Researcher: The target is a cupin from Microbacteriaceae.

Target sequence: MIDHADDFDILATGIPALVSLAPTREGRVSVGRVFDGDRLRVRTLNIPAGVTLAEHVSGVPVLIHVASGRVTMDIGGHAHELGQGALVRAAGDVVHEVHAIEDAQLVLTFHPEE

Starting binder sequence: GLSKEEALEELKKALIEIGKLDDGEETMEFYNEYVYDYKAGKLSEEKLKVTEDFLKKVKKAKSKKEAKKLFEDLEKKYNSLN

This is the structural model for those sequences.
Amino acid sequence: MIDHADDFDILATGIPALVSLAPTREGRVSVGRVFDGDRLRVRTLNIPAGVTLAEHVSGVPVLIHVASGRVTMDIGGHAHELGQGALVRAAGDVVHEVHAIEDAQLVLTFHPEE
Amino acid sequence: GLSKEEALEELKKALIEIGKLDDGEETMEFYNEYVYDYKAGKLSEEKLKVTEDFLKKVKKAKSKKEAKKLFEDLEKKYNSLN
């Protein structure tokens, strides 16, 4: 019997569903689990306006999508303002920091090598 | 023991290293929580103590896997405190 993970999943039906996985908490970042697979991990981040997710690396290659809101990302020694629909690719050892200009919901896909 | 300011900086350094195992966002989510408590005056002596205990243990960790387990223990203990 093919289980659900072998066919497909609807991981989130929209922004409200992402927020339910990583709820808004005043002054705090929330990280929500969206999907955990062998070669794909998906997370969502809720970063309220004025909050910073301090510098870090992803550990594996990552795609960072701004699903809603607006952030400044410090990456590669430069600050980049990123609005809704923005898409960033970073290697696992690239340091980045994210500051929310507006309440932001991000979706991150992690692509382990091997 | 460490001052609250010293613990803040040492914790950041340790969590950056642990986060390199591919969960840096979750790791720094915890750091952000710690910073919030520190700025809001909610960093109790009990919270500082469990954090100091973690920092001592993680300094002696022999692997990143061990360090991550120590962080998970810190997170549970920290979140059980008011």
């Amino acid at each position: 019997m093919i289980d659900h993970a072998d066919d497909f999943d609807i991981l989130a039906t929209g922004i409200p569903a992402l927020v339910s996985l990583a709820p808004t908490r005043e002054g705090r970042v929330s990280v929500g689990r969206v999907f955990d697979g062998d070669r794909l991990r998906v997370r969502t981040l809720n970063i309220p306006a004025g909050v910073t997710l301090a510098e870090h690396v992803s550990g594996v290659p990552v795609l960072i999508h701004v699903a809603s809101g607006r952030v400044t990302m410090d990456i590669g020694g430069h600050a980049h303002e990123l609005g809704q629909g923005a898409l960033v690719r970073a290697a696992g050892d690239v340091v980045h920091e994210v500051h929310a200009i507006e309440d932001a919901q991000l979706v991150l896909t992690f692509h382990p090598e091997e | 023991g460490l001052s609250k300011e010293e613990a803040l900086e040492e914790l950041k350094k340790a969590l950056i290293e642990i986060g390199k195992l591919d969960d840096g966002e979750e790791t720094m989510e915890f750091y952000n929580e710690y910073v919030y408590d520190y700025k809001a005056g909610k960093l109790s002596e009990e919270k500082l103590k469990v954090t100091e205990d973690f920092l001592k243990k993680v300094k002696k960790a022999k692997s990143k896997k061990e360090a991550k387990k120590l962080f998970e223990d810190l997170e549970k203990k920290y979140n059980s405190l008011n």

Modeller: All structures and binding effects discussed here are predicted by computation, not measured in a laboratory.

Researcher: What happens with Glu25Met, Glu29Asp and Tyr36Asn in the binder's second helix?

Modeller: Predicted affinity decreases. Met25 keeps contact with target Phe110 but loses the hydrogen bond to target His56. Asp29 gives up the salt bridge to target Arg25, and Asn36 hardly reaches target Gly27 and Arg28, where tyrosine rested. The shorter side chains probably lack reach, though the binder also shifts.

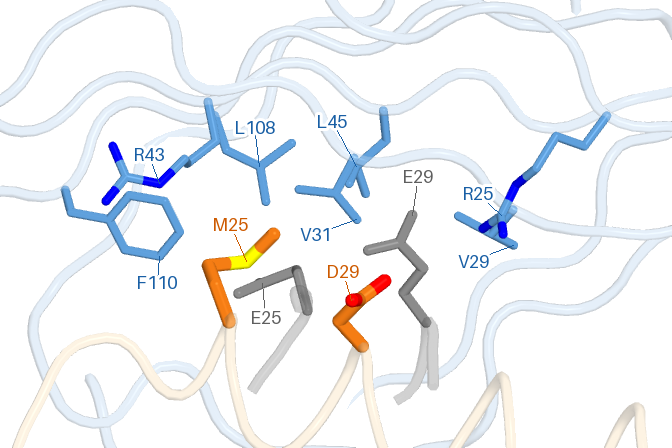
Glu25Met and Glu29Asp near target Arg25, Val31 and Phe110, with old side chains gray, new ones orange and target residues blue. The close-ups each come from a single predicted structure, whose polar contacts are dashed; the discussion ignores those that don't recur across predictions.

Researcher: And Glu29Asp with Asn32Arg and the loop change Asp23Pro?

Modeller: This variant scores below the parent sequence. Pro23 gains contact with target Arg41, Val60 and Phe110 as the binder shifts. However, Asp29 again lacks the bridge to target Arg25, and Arg32 trades hydrogen bonds to the target backbone at Val29 and Thr52 for contact with Leu53. The polar losses may outweigh the gains.

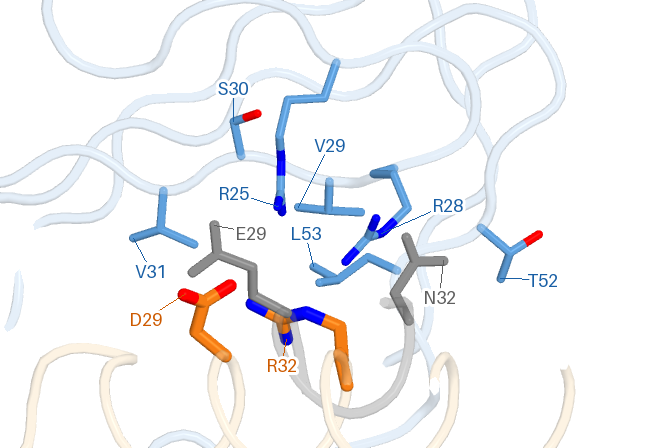
Glu29Asp and Asn32Arg near target Arg25, Val29, Thr52 and Leu53.

Researcher: What about Lys12Pro in the first helix and Asp22Pro in the loop?

Modeller: The pair is predicted to be deleterious. Pro12 loses contact with target Glu55, and Pro22 keeps neither the salt bridge nor the backbone hydrogen bond to target Arg41. Proline restricts the backbone and has no amide hydrogen, so it could disturb either site.

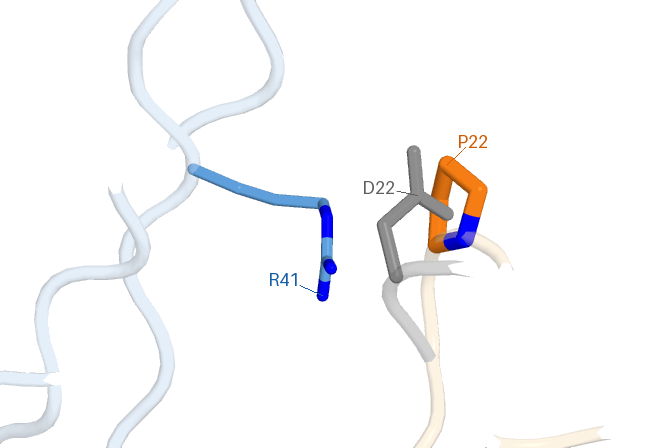
Asp22Pro beside target Arg41, with the old binder laid onto the new pose.

Researcher: How do Met28Asn, Glu29Tyr and Glu33Leu fare?

Modeller: The calculation disfavors them. The binder adopts a different pose, with Tyr29 among target Val31, Leu45, Leu108 and Phe110. Asn28 only grazes target Leu53, which methionine lay against, and neutral Leu33 cannot keep the salt bridges to target Arg25 and Arg28. The new hydrophobic contacts apparently do not compensate.

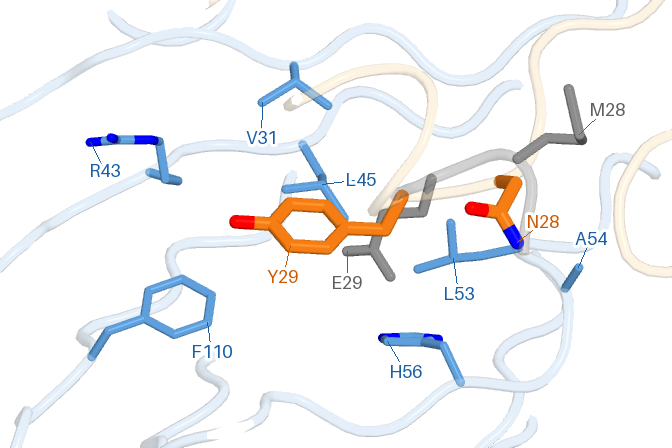
Glu29Tyr and Met28Asn near target Val31, Leu53 and Phe110, with the old binder laid onto the new pose.

Researcher: What does Asp22Gly do alone?

Modeller: Predicted affinity increases. The binder loop loses its salt bridge to target Arg41 but keeps the backbone hydrogen bond. Binder Lys12 gains a bridge to target Glu55, and binder Glu25 a hydrogen bond to target Ser58. Glycine's flexibility may let the helices settle better. This variant becomes the parent sequence.

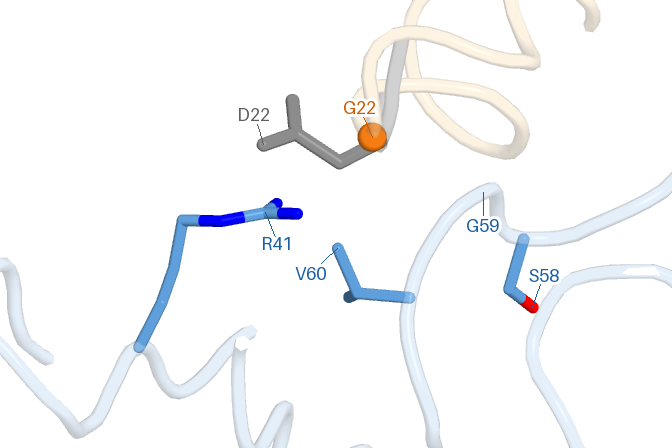
Asp22Gly near target Arg41, Ser58 and Gly59.

Researcher: What follows from Lys20Tyr and Tyr31Glu, one in each helix?

Modeller: They score below the parent sequence. Lys20 lay against target Val57 and Tyr31 against target Ala54, and neither replacement holds a lasting contact. A charged glutamate is plausibly a poor partner for alanine's methyl group. The binder also shifts, breaking its Glu25 hydrogen bond to target His56.

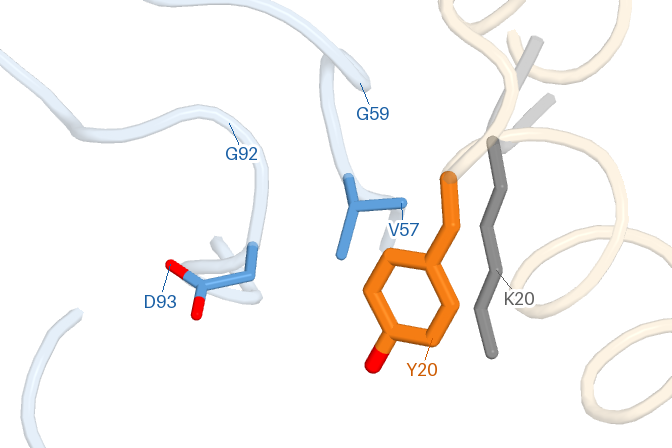
Lys20Tyr near target Val57 and Gly59.

Researcher: And Glu29Gln?

Modeller: It is predicted to be neutral, so the parent sequence stays. Glutamine gives up the salt bridge to target Arg25, but still touches target Val31 and moves its hydrogen bond from that residue's backbone to target Val29's. This suggests that the charge is dispensable when length and hydrogen bonding remain.

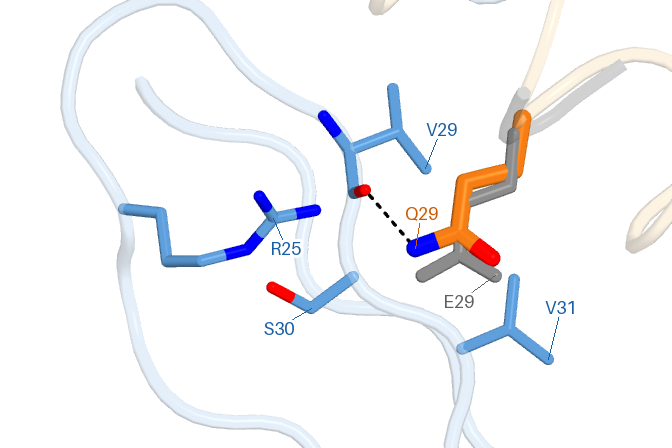
Glu29Gln near target Arg25, Val29 and Val31.

Researcher: What about Lys12Arg, Glu25His and Tyr36Trp?

Modeller: Predicted affinity decreases sharply. The binder cannot be placed reliably, so the new contacts are unknown. In the parent sequence, Glu25 hydrogen-bonds to target His56 and Ser58 beside Leu45, Leu108 and Phe110. A ring may fit poorly there, but the other changes could also be responsible.

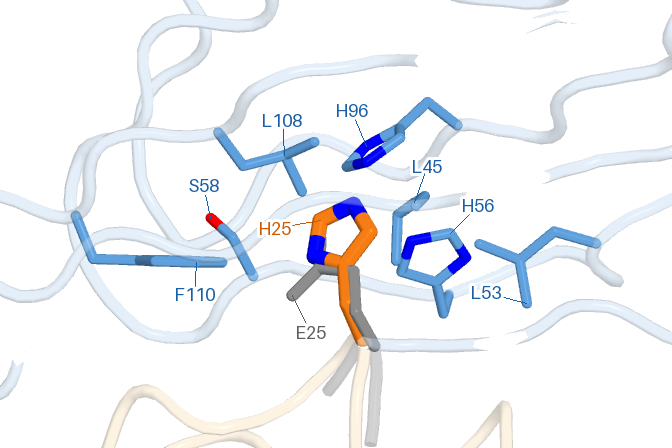
Glu25His near target His56, Ser58 and Phe110.

Researcher: How about Lys20His, Gly22Leu and Gly24Leu, in and around the loop?

Modeller: These are strongly disfavored by the calculation. His20 moves from target Val57 to Gly59, and Leu22 loses the backbone hydrogen bond to target Arg41. Leu24 reaches target Ser58 and Phe110, but the binder shifts and its Glu25 leaves target His56. Bulk in place of glycines may prevent a close approach.

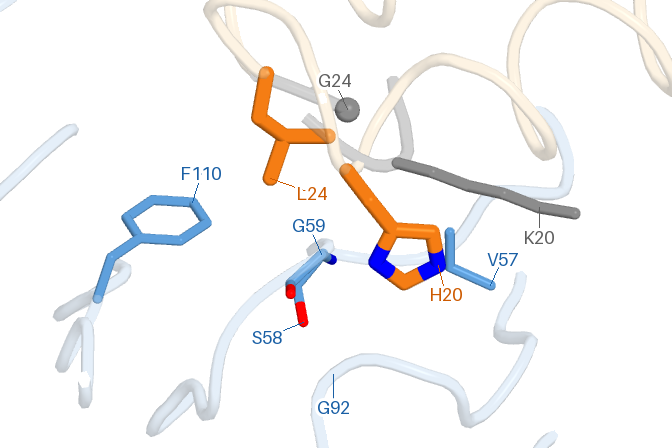
Gly24Leu and Lys20His near target Val57, Ser58, Gly59 and Phe110.

Researcher: And Lys12Tyr, Met28Ala and Tyr36Glu?

Modeller: The variant scores far below the parent sequence, and its placement is uncertain. It removes the charge paired with target Glu55, most of the side chain touching target His56, and the ring against target Gly27 and Arg28. Any of these losses could matter.

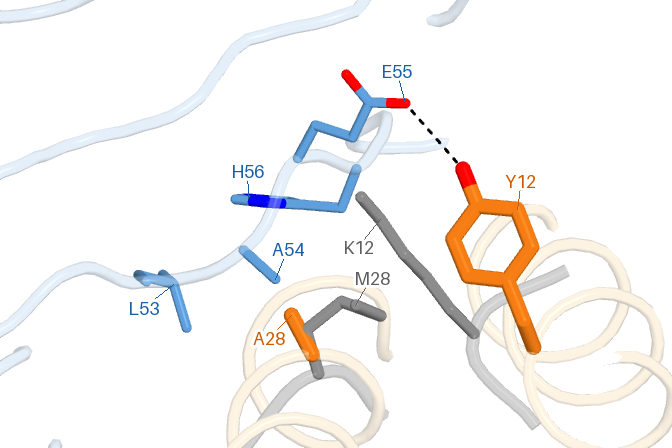
Met28Ala and Lys12Tyr near target Leu53, Glu55 and His56.

Researcher: What do Ile16Ser, Glu26Trp and Glu33Val do?

Modeller: They are predicted to be deleterious. Ser16, like the isoleucine, makes little contact. Trp26 lies against target Val31, Arg33 and Arg43 but forfeits salt bridges to Arg41 and Arg43. Val33 touches target Arg28 without bridging to it or Arg25. This arginine-rich surface seems to prefer acidic partners.

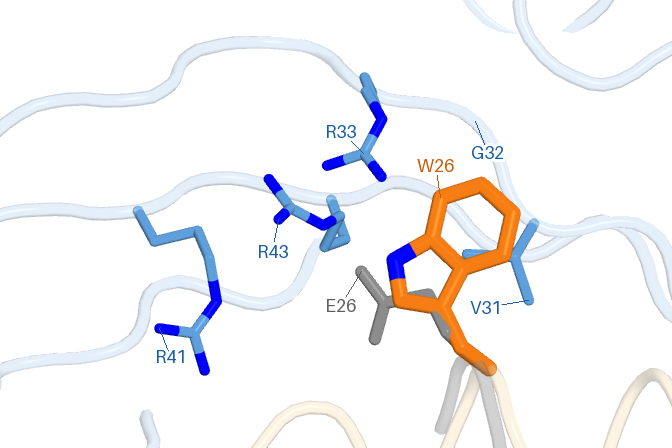
Glu26Trp near target Val31, Arg33, Arg41 and Arg43.

Researcher: What about Glu26Ile with Glu29Arg?

Modeller: Predicted affinity falls. Neither new side chain keeps a stable contact, whereas Glu26 paired with target Arg41 and Arg43, and Glu29 with target Arg25. Binder Glu25 picks up target Arg43, apparently not enough. A positive charge at binder position 29 may also be repelled by target Arg25.

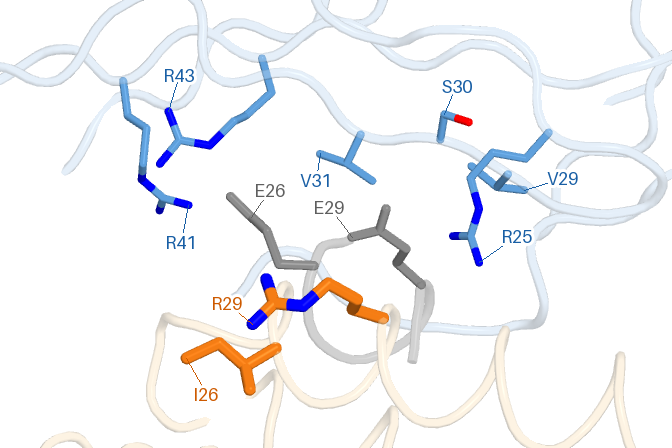
Glu29Arg and Glu26Ile near target Arg25, Val31, Arg41 and Arg43.

Researcher: And Gly19Ser in the first helix with Met28His in the second?

Modeller: The pair is predicted to be beneficial and is carried forward. Ser19 hydrogen-bonds to target His56, where glycine only skimmed the nearby loop. His28 keeps methionine's contact with target His56 and adds Leu53 and a hydrogen bond to the Ala54 backbone, a combination suited to a polar ring. Binder Ile16 also settles against target His56 and Val57, while binder Glu25 loses its hydrogen bond to that histidine.

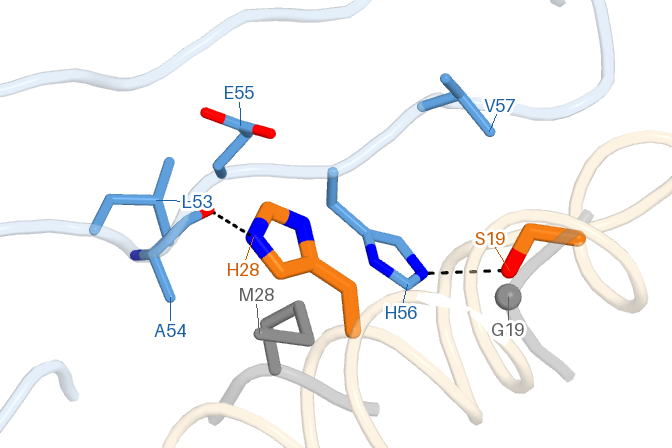
Met28His and Gly19Ser near target Leu53, Ala54 and His56.

Researcher: How do Lys12Arg, Tyr31Ser and Glu33Met compare with this parent sequence?

Modeller: They score far below it, with no dependable binding arrangement. Arg12 preserves the charge that paired with target Glu55, but Ser31 removes the ring beside target Ala54, and Met33 removes the charge facing target Arg25 and Arg28. Their effects cannot be separated.

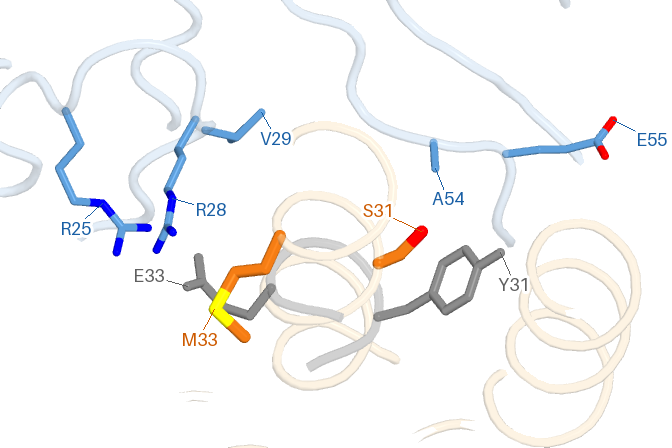
Glu33Met and Tyr31Ser near target Arg25, Arg28 and Ala54.

Researcher: What about Glu25Tyr and Glu33His?

Modeller: The calculation strongly disfavors them and leaves the binder's position unresolved. In the parent sequence, Glu25 now pairs with target Arg41, and Glu33 with target Arg25 and Arg28. Replacing both acids with rings probably removes electrostatic anchors at either end of the helix's contact surface.

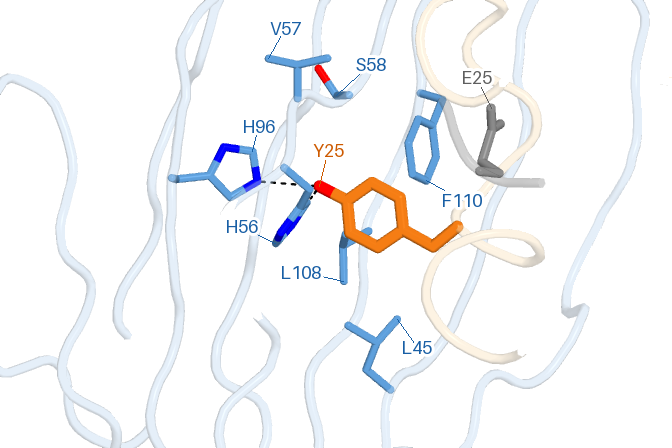
Glu25Tyr near target His56, Leu108 and Phe110.

Researcher: And Lys12Val, Asp23Glu and Tyr36His?

Modeller: Predicted affinity drops steeply, again without a trustworthy pose. Asp23 had little contact to lose. Valine cannot replace lysine's bridge to target Glu55, and histidine offers target Gly27 and Arg28 a smaller ring than tyrosine, so these are the likelier causes.

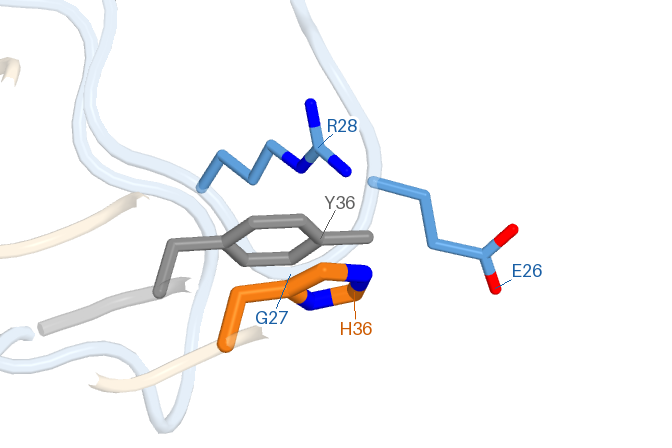
Tyr36His near target Glu26, Gly27 and Arg28.

Researcher: What happens with Ser19Gly alone?

Modeller: The reversal is predicted to be deleterious. Target His56 loses its hydrogen bonds with binder Ser19 and Thr27, though it gains one with binder His28, which lets go of the target Ala54 backbone. Serine appears to support this network in the present parent sequence.

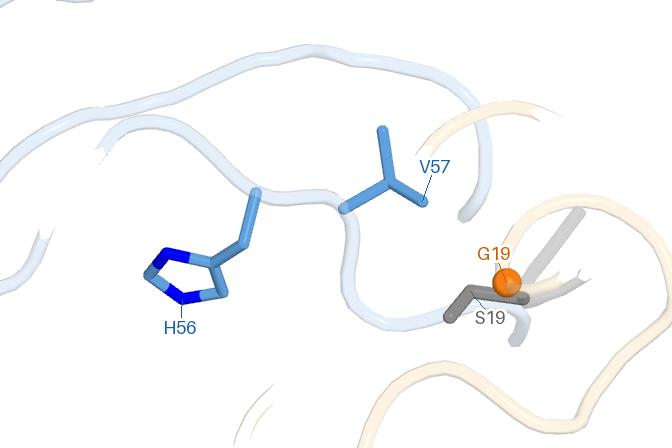
Ser19Gly near target His56 and Val57.

Researcher: And Ser19Gly together with Glu25Asp and Tyr31Ile?

Modeller: This variant scores above the parent sequence and replaces it. Gly19 again loses the hydrogen bond to target His56, but Asp25 bridges to target Arg43 as well as Arg41 while staying against Phe110. Ile31 keeps the contact with target Ala54. Binder Asn32 gains contact with target Val29 and Leu53, and binder Lys12 loses its bridge to target Glu55. Since Ser19Gly alone is disfavored, the gain presumably comes from Asp25, Ile31 or the combination; the shorter acid may sit better between the arginines.

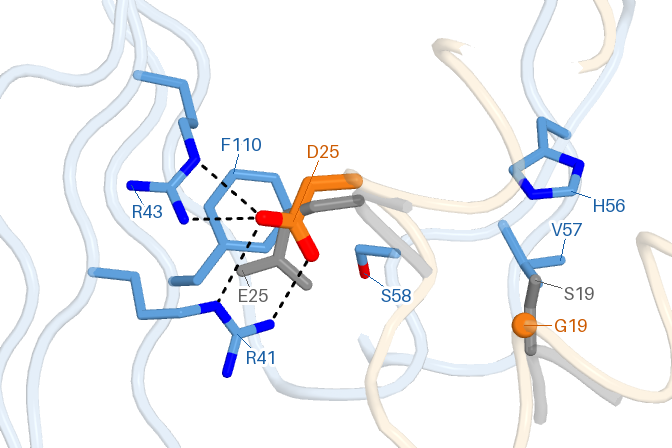
Glu25Asp and Ser19Gly near target Arg41, Arg43, His56 and Phe110.

Researcher: What does Tyr36Asn do alone?

Modeller: Predicted affinity decreases greatly, and the binder has no reliable placement. Tyrosine lay against target Gly27 and Arg28, and a small amide probably cannot cover that loop. Variants carrying tryptophan, glutamate or histidine here are also disfavored, but only this one isolates the position.

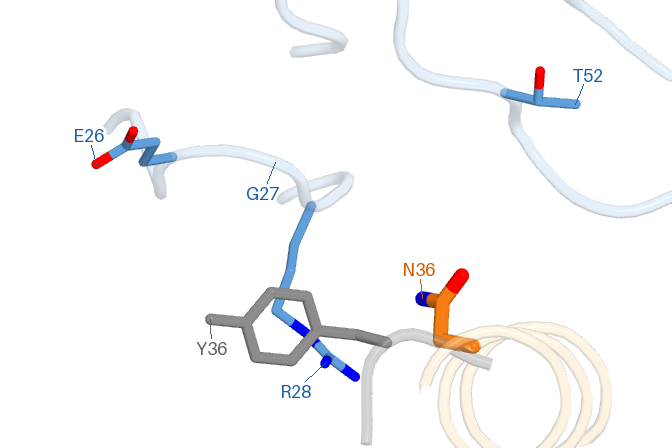
Tyr36Asn near target Gly27 and Arg28.

Researcher: Which design is best overall?

Modeller: The one carrying Asp22Gly, Glu25Asp, Met28His and Tyr31Ile, with Gly19 restored. It scores far above the starting binder, and its interface is predicted with confidence.

Final binder sequence: GLSKEEALEELKKALIEIGKLGDGDETHEFINEYVYDYKAGKLSEEKLKVTEDFLKKVKKAKSKKEAKKLFEDLEKKYNSLN

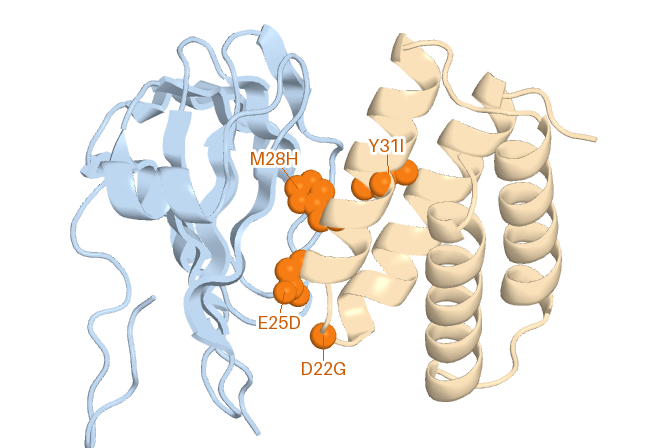
The final complex, with the target pale blue, the binder pale orange and side chains that differ from the start as orange spheres.

Researcher: What does this target want from a binder?

Modeller: The predictions favor a second helix that presents acids to the target's arginines: Asp25 for Arg41 and Arg43, and Glu33 for Arg25 and Arg28. Binder position 29, beside target Val31, accepts glutamate or glutamine. Binder Tyr36, against target Gly27 and Arg28, has the clearest individual support.

Along the target stretch from Leu53 to Ser58, they favor hydrogen bonding from binder Thr27, His28 and Asn32, with hydrophobic contact from Ile16 and Ile31. Glycines at binder positions 22 and 24 bond through their backbones, to target Arg41 and to His56 and Ser58 respectively.

They disfavor replacing binder Tyr36 with asparagine. On the weaker evidence of combined changes, they also argue against rings at binder position 25, losing the acid at 26 or 33, shortening 28 or 29, and putting proline or bulk at 22.